# Minibinder design against ribonuclease VapC

The target was the bacterial ribonuclease VapC.

Target sequence: MKLYLDTSALVKLYVEEDGSFTIREAVAGAETVATSAIAYVEARATFARRRRERRLSRSEHDHTIRELEADWEHYVALEVTSGLIRRAAELAEAHALRAYDAIHLASAKLLRERVREPILFAAWDSNLLTAAKREGLNLVRVG

Starting binder sequence: MRVKYVASDDRYIYVYIDGEKILKIHRRTLSLHLRNARKYLKRFADDGEIEYFEERLRALARQ

Computed backbone of the complex, before any changes:
């Protein structure tokens, strides 16, 4: 099974929170784990925000960065091309999605087209999950 | 002492405790999973058992 993670799902591999167990299990069974290239900066921004909010210690923050860096070459990180951006804009309009959510949805659809296989999609935003289902993606069930 | 065991086939590695399969790992994502496997296994195993499984998983990753 090929698995696409948006950033909300990806960060659960590095910081313990609700849904982390579900995502670890999904990733364990996956042949391929994919995301958007923008997920790197989104994840780093999330870790920094949690550090500023004192939800991560300095050592925990440093640790999560090292883990993400070590893992990054093992993800299929889809590039954000101008063509993808145009497709994302149409999805954002059609499904009332935020820009980053639309980029993730467009990226997951592109992955499905390229591998010509069903894709399992993981995210924690209900509007994005509804849009992904409407676009024909299978969903990781949140616990 | 609980019986701990690692089995594998050409696609997957399986982690067992007392005859129960507690983790199934795809070989192609094994390197990605070594850290995640530890976090997952902490729900089912103590530190010594986790070290046993990590040693076995690292050995399989080198094949």
């Amino acid at each position: 099974m090929k698995l696409y993670l948006d950033t909300s799902a990806l960060v659960k591999l590095y910081v313990e929170e609700d849904g982390s167990f579900t995502i670890r299990e999904a990733v364990a069974g996956a042949e391929t784990v994919a995301t958007s290239a923008i997920a790197y900066v989104e994840a780093r921004a999330t870790f920094a925000r949690r550090r500023r909010e004192r939800r991560l210690s300095r050592s925990e923050h440093d640790h999560t960065i090292r883990e993400l860096e070590a893992d990054w070459e093992h993800y299929v990180a889809l590039e954000v091309t101008s063509g993808l951006i145009r497709r994302a804009a149409e999805l954002a309009e059609a499904h009332a999605l935020r820009a980053y959510d639309a980029i993730h949805l467009a990226s997951a659809k592109l992955l499905r087209e390229r591998v010509r296989e069903p894709i399992l999609f993981a995210a924690w935003d209900s509007n994005l999950l509804t849009a992904a289902k409407r676009e024909g993606l299978n969903l990781v069930r949140v616990g | 002492m609980r019986v701990k065991y690692v089995a594998s086939d050409d696609r997957y590695i399986y982690v067992y405790i007392d005859g129960e399969k507690i983790l199934k790992i795809h070989r192609r994502t094994l390197s990605l999973h070594l850290r995640n496997a530890r976090k997952y296994l902490k729900r089912f195993a103590d530190d010594g058992e986790i070290e046993y499984f990590e040693e076995r998983l690292r050995a399989l990753a080198r094949q």

All structures and binding effects described here were predicted by computation, and none was measured in an experiment.

Variant 1. I25T, R43E and F44L were made in the starting binder, the first reference, which had no reliable placement on the target and so no contacts to assign. Incorporating the edits was predicted to reduce affinity. The variant could not be placed either, leaving no structural explanation, and the edits were dropped.

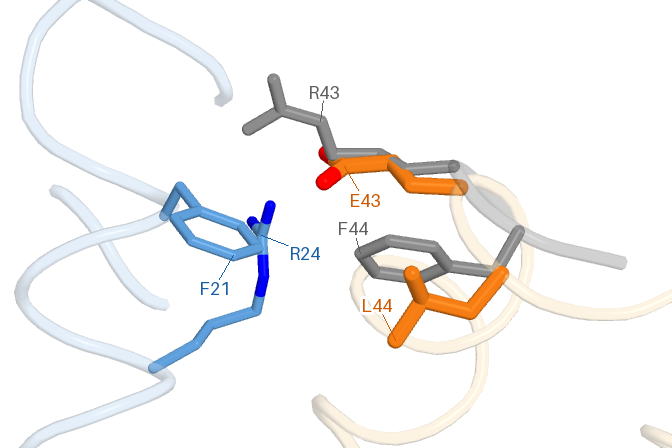
R43E and F44L near target F21 and R24, with old side chains gray, new ones orange and target residues blue. The close-ups each come from a single predicted structure, whose polar contacts are dashed; the discussion ignores those that don't recur across predictions.

Variant 2. T29M and H33F replaced polar residues in the first helix of the still unplaced binder. The predicted bond with the target was far stronger, and this variant became the reference. M29 lay against target V27, A28, T32 and V33, and F33 against target R24 and A28. Added nonpolar surface probably helped the helix settle on this patch, though neither edit was tested alone.

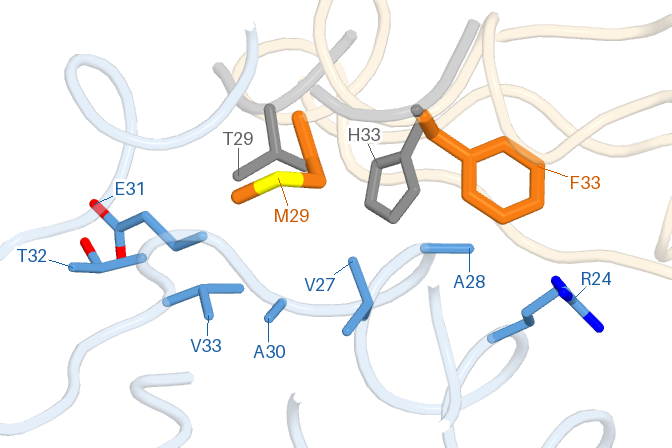
T29M and H33F with target R24, V27, A28 and A30 to V33.

Variant 3. I25V shortened a side chain in the binder's third strand that only grazed target A28. Against the reference, modelled binding was weaker, and the edit was dropped. V25 still grazed A28, but M29 lost target T32, while F33 and N36 lost their packing and hydrogen bond, respectively, with target R24. The helix may have shifted a little.

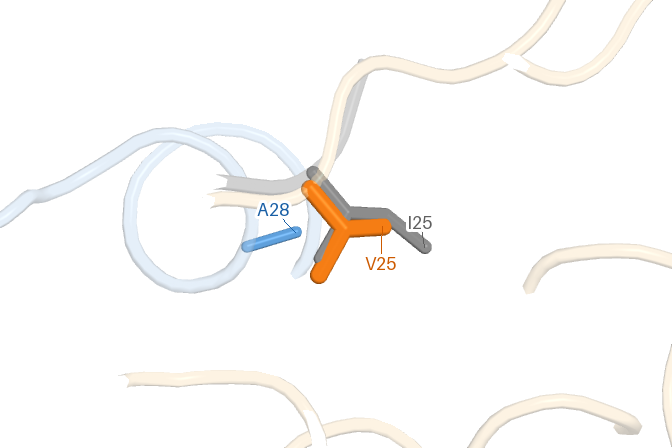
I25V beside target A28.

Variant 4. R35I and K39Q removed positive charges from the first helix. R35 had formed a salt bridge with target D71, and K39 with target E67, while also resting against the like-charged target R24. What the pair did was sharply reduce predicted binding, so it was discarded. No reliable placement remained, suggesting that pairing with the target's acidic residues outweighed any repulsion from its R24.

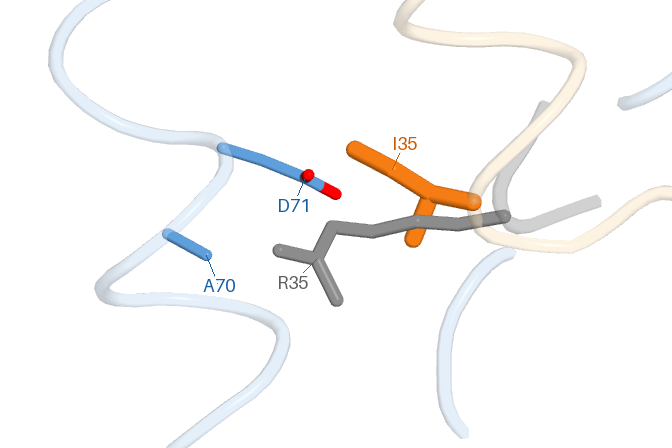
R35I near target A70 and D71, with the variant overlaid on the reference pose.

Variant 5. R28N replaced an arginine near the start of the first helix that had leaned on target E31. The modelled interaction gained strength, making this the reference. N28 hydrogen-bonded to the backbone of target E31, which a short amide may suit. H26 also reached target G29, and R35 met target A70 and bonded to its backbone. The contacts lost in variant 3 disappeared here too, so their loss alone did not explain that earlier result.

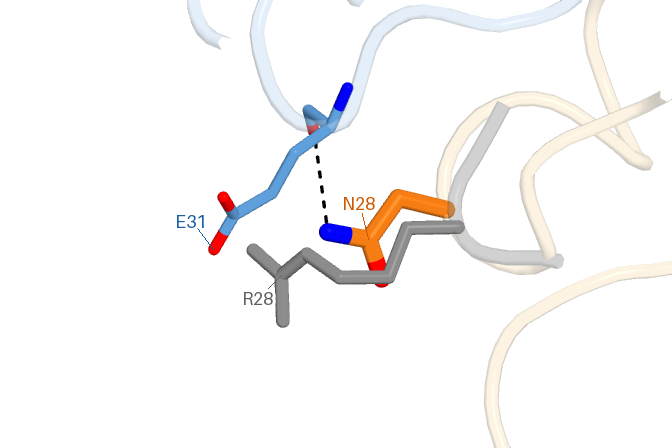
R28N beside target E31.

Variant 6. N28Y and R43I replaced the asparagine bonded to the backbone of target E31 and an arginine lying on target F21. The change seemed to hurt greatly in the prediction and was not kept. The binder had no dependable position. Tyrosine may have been too bulky for the backbone bond, or isoleucine too short to reach the target's ring.

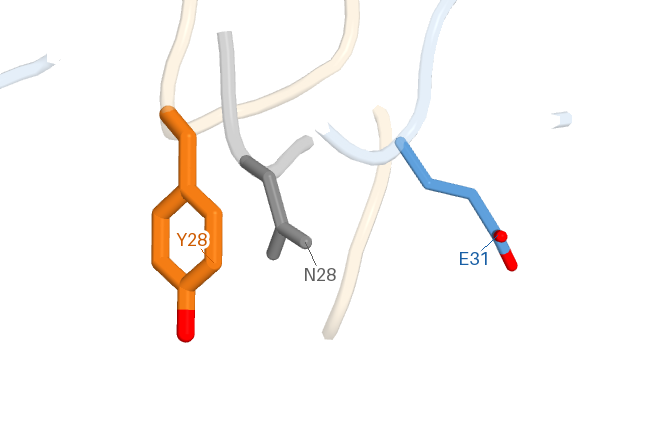
N28Y beside target E31.

Variant 7. S31W and L32G altered neighbours in the first helix. S31 had only brushed target H74, whereas L32 had sat against target D71, H74 and Y75. Incorporating both was predicted to cut affinity severely, and the reference stood. The variant could not be placed with confidence. Glycine removed the leucine's packing surface and may have loosened the helix, although crowding by tryptophan was also possible.

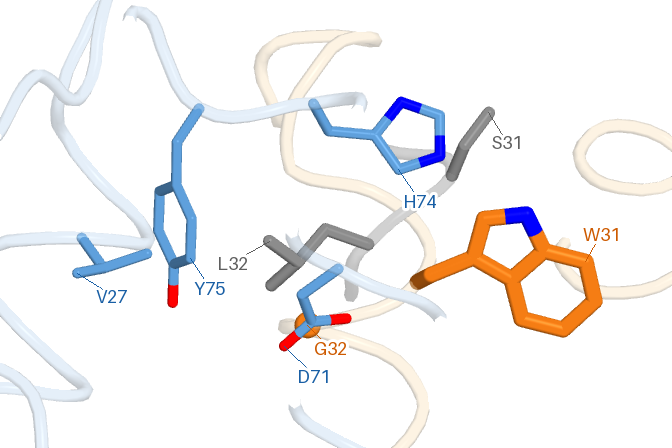
S31W and L32G with target V27, D71, H74 and Y75.

Variant 8. H26N and R27K sat where the third strand met the first helix. H26 had made a backbone-to-backbone hydrogen bond with target A28 and touched target G29, A30 and E31, while R27 had no lasting contact. The computed bond with the target was far weaker, and neither edit was kept. N26 retained everything except the contact with E31. The histidine ring may have mattered, but this small difference hardly explained so large a drop.

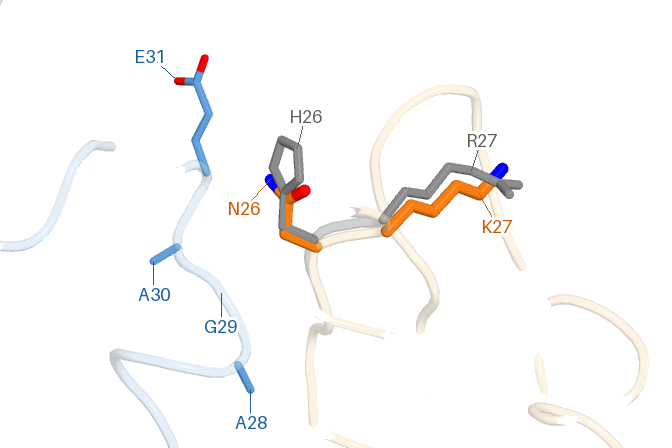
H26N and R27K with target A28, G29, A30 and E31.

Variant 9. L32E alone replaced the leucine resting on target D71, H74 and Y75. Compared with the reference, predicted binding was far weaker, and leucine stayed. No trustworthy placement emerged. Glutamate probably fared badly because it put a charge into an aromatic patch, right beside the negative target D71.

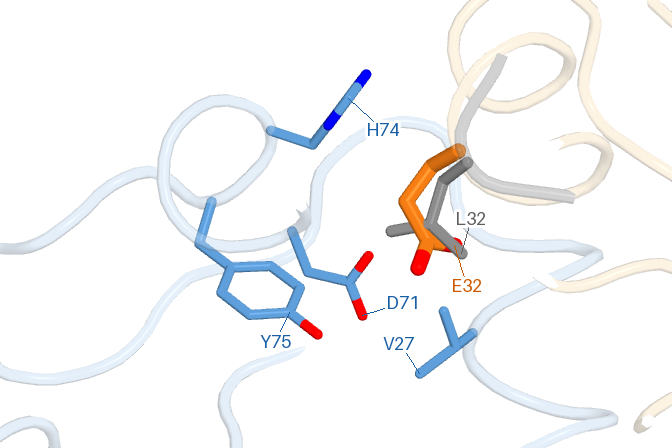
L32E near target V27, D71, H74 and Y75, overlaid on the reference pose.

Variant 10. L32A and F44L trimmed the same leucine and a phenylalanine that had touched target F21. Their effect was to reduce modelled binding greatly, and both were dropped. The binder again lacked a reliable position. Both replacements were nonpolar, so lost size or shape at one or both sites was the likely cause.

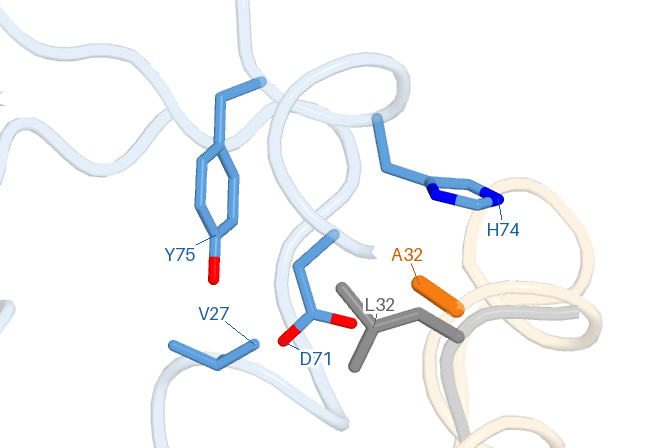
L32A near target V27, D71, H74 and Y75, overlaid on the reference pose.

Variant 11. H26L replaced the histidine that lay along target G29, A30 and E31, its backbone bonded to target A28. The predicted interaction lost much of its strength, so histidine was retained. The variant had no dependable placement. Together with variant 8, this suggested that a flat, polar ring suited the target loop better than an aliphatic group or a small amide.

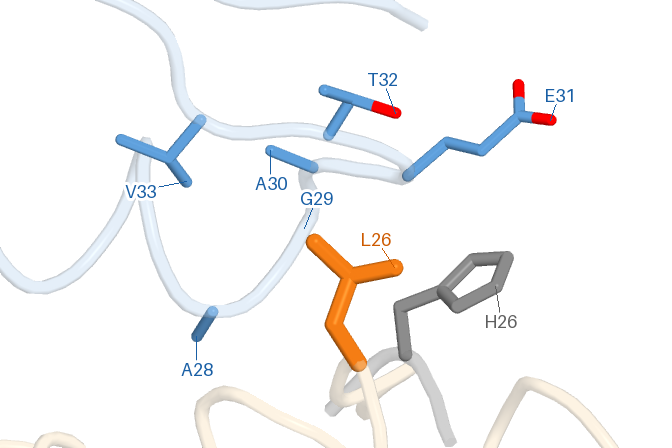
H26L with target A28 through V33.

Variant 12. N36K and F44I replaced an asparagine hydrogen-bonded to target D71 and the phenylalanine on target F21. The change appeared to hurt computed binding badly and was discarded. K36 formed a salt bridge with target D71 and touched target E67, and I44 still met F21. However, L32 lost target Y75 and Y40 lost target A28. The new charge pair apparently could not make up for poorer packing, and either edit could have been responsible.

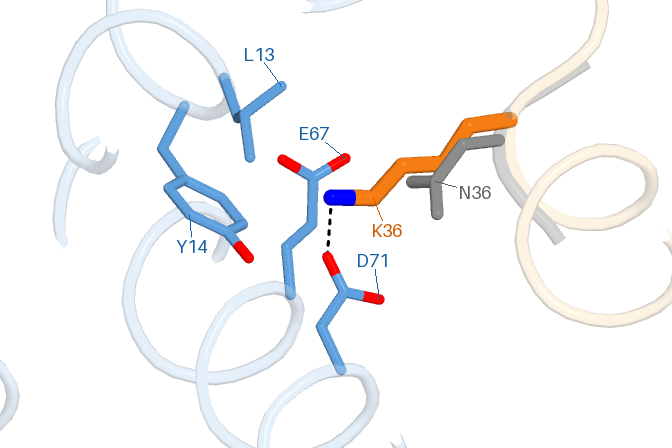
N36K with target L13, Y14, E67 and D71.

Variant 13. M29T restored the starting threonine where methionine had touched target V27, A28 and V33, and N36M replaced the asparagine bonded to target D71. Incorporating them was predicted to boost affinity, and the variant became the reference. T29 hydrogen-bonded to the backbone of target V27, A28 and A30, while M36 nestled against target L13, R24 and V27. L32 gained target V27 and V33, and F33 regained target R24. H26 lost target G29, and N28 and R35 lost their bonds to the target backbone. Better nonpolar packing and the threonine's bonds plausibly outweighed those losses, though each edit's share was unknown.

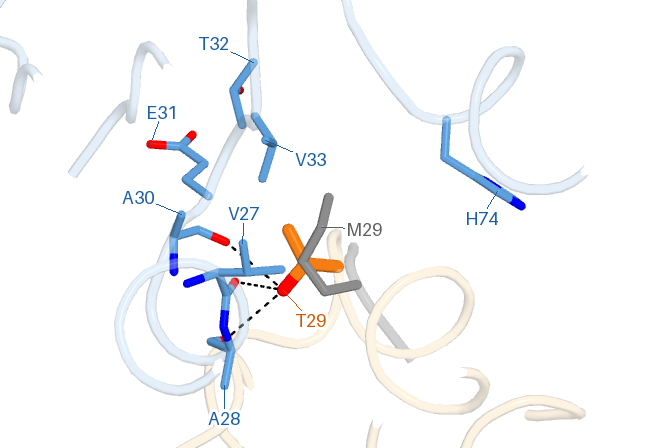
M29T with target V27, A28, A30 to V33 and H74.

Variant 14. V3E, I25V and R56K were made together. I25 had rested on target A28, while V3 in a loop and R56 in the second helix had no lasting target contact. The modelled bond was stronger than in the reference, and all three edits were carried forward. V25 stayed on A28, and E3 and K56 made no steady contact. T29 now packed against target V27 but lost its bonds to the backbone of V27 and A28, and F33 lost target R24. These contacts did not explain the gain. Since I25V alone had weakened an earlier reference, its companions or its altered surroundings may have made the difference.

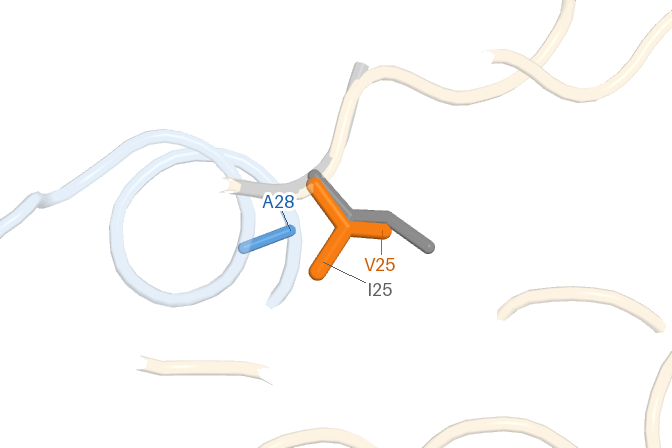
I25V next to target A28.

Variant 15. Y12R and Y40F replaced two tyrosines. Y12, in the second strand, had skimmed target G29, and Y40 had lain against target F21, R24 and E25, hydrogen-bonding to E25. Relative to the reference, predicted binding was weaker, and both tyrosines stayed. R12 made no steady contact, F40 kept the packing without the hydrogen bond, and T29 returned to its contacts in variant 13. Losing the hydroxyl at position 40 was a plausible cause, but was not separated from Y12R.

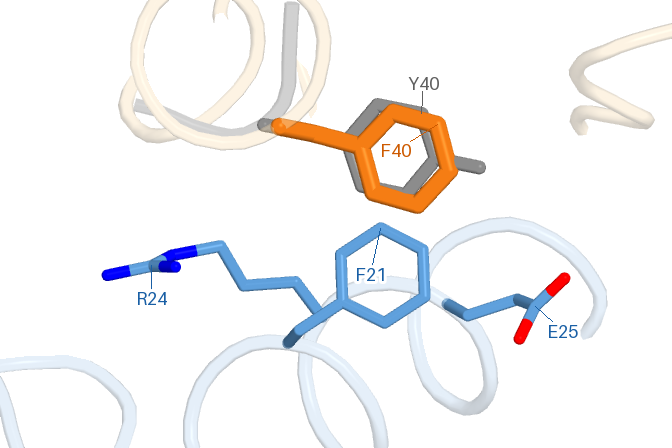
Y40F with target F21, R24 and E25.

Variant 16. K24E reversed the charge of a third-strand residue that had brushed target A28 and G29, and L32V shortened the leucine now touching target V27, V33, D71, H74 and Y75. What the edits did was greatly reduce expected binding, and they were dropped. E24 brushed the same residues, but V32 reached only target H74. Valine was probably too short to fill the site, in line with the other edits at this position.

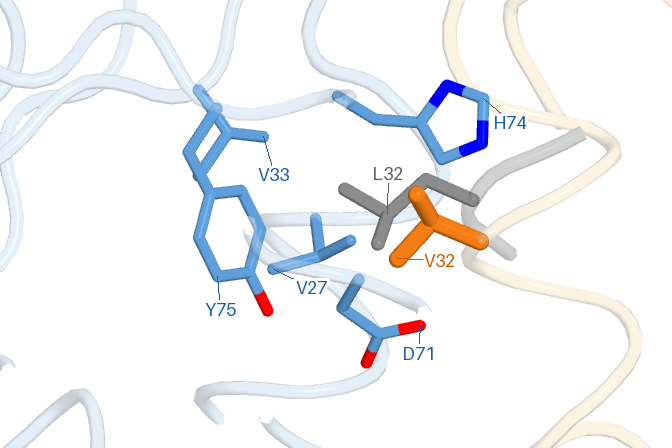
L32V with target V27, V33, D71, H74 and Y75.

The best design was variant 14, which was predicted to bind far better than the start and had a confidently modelled interface. It carried V3E, I25V, R28N, H33F, N36M and R56K.

Final binder sequence: MREKYVASDDRYIYVYIDGEKILKVHRNTLSLFLRMARKYLKRFADDGEIEYFEEKLRALARQ

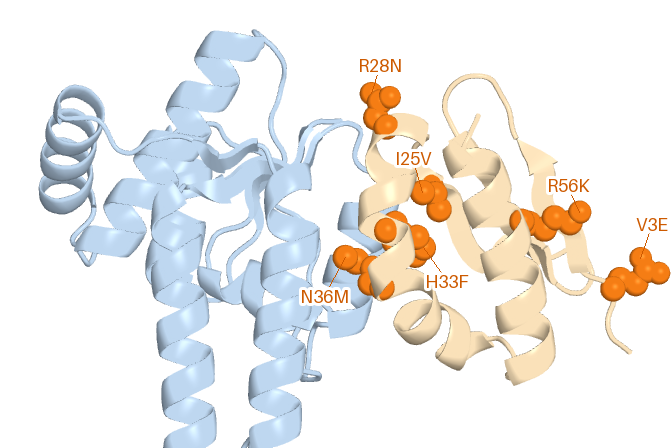
The final complex, with the target pale blue, the binder pale orange and side chains that differ from the start as orange spheres.

Overall, the predictions favored a binder helix with a nonpolar centre: leucine at 32 against target V27, V33, H74 and Y75, phenylalanine at 33 on target A28, and methionine at 36 against target L13, R24 and V27. At one end, they favored histidine at 26 along the target loop and a small polar residue, T29, bonded to the backbone of target A30, with asparagine preferred to arginine at 28. Further along, R35 paired with target D71, Y40 hydrogen-bonded to target E25, and Y40, R43 and F44 gathered around target F21.

The clearest things to avoid, from single edits, were an acidic residue at binder position 32 and leucine at 26. On the less direct evidence of combined edits, the predictions also disfavored shrinking L32, removing the positive charges at 35 and 39, placing lysine at 36, and losing the hydroxyl at 40 or the aromatic ring at 44.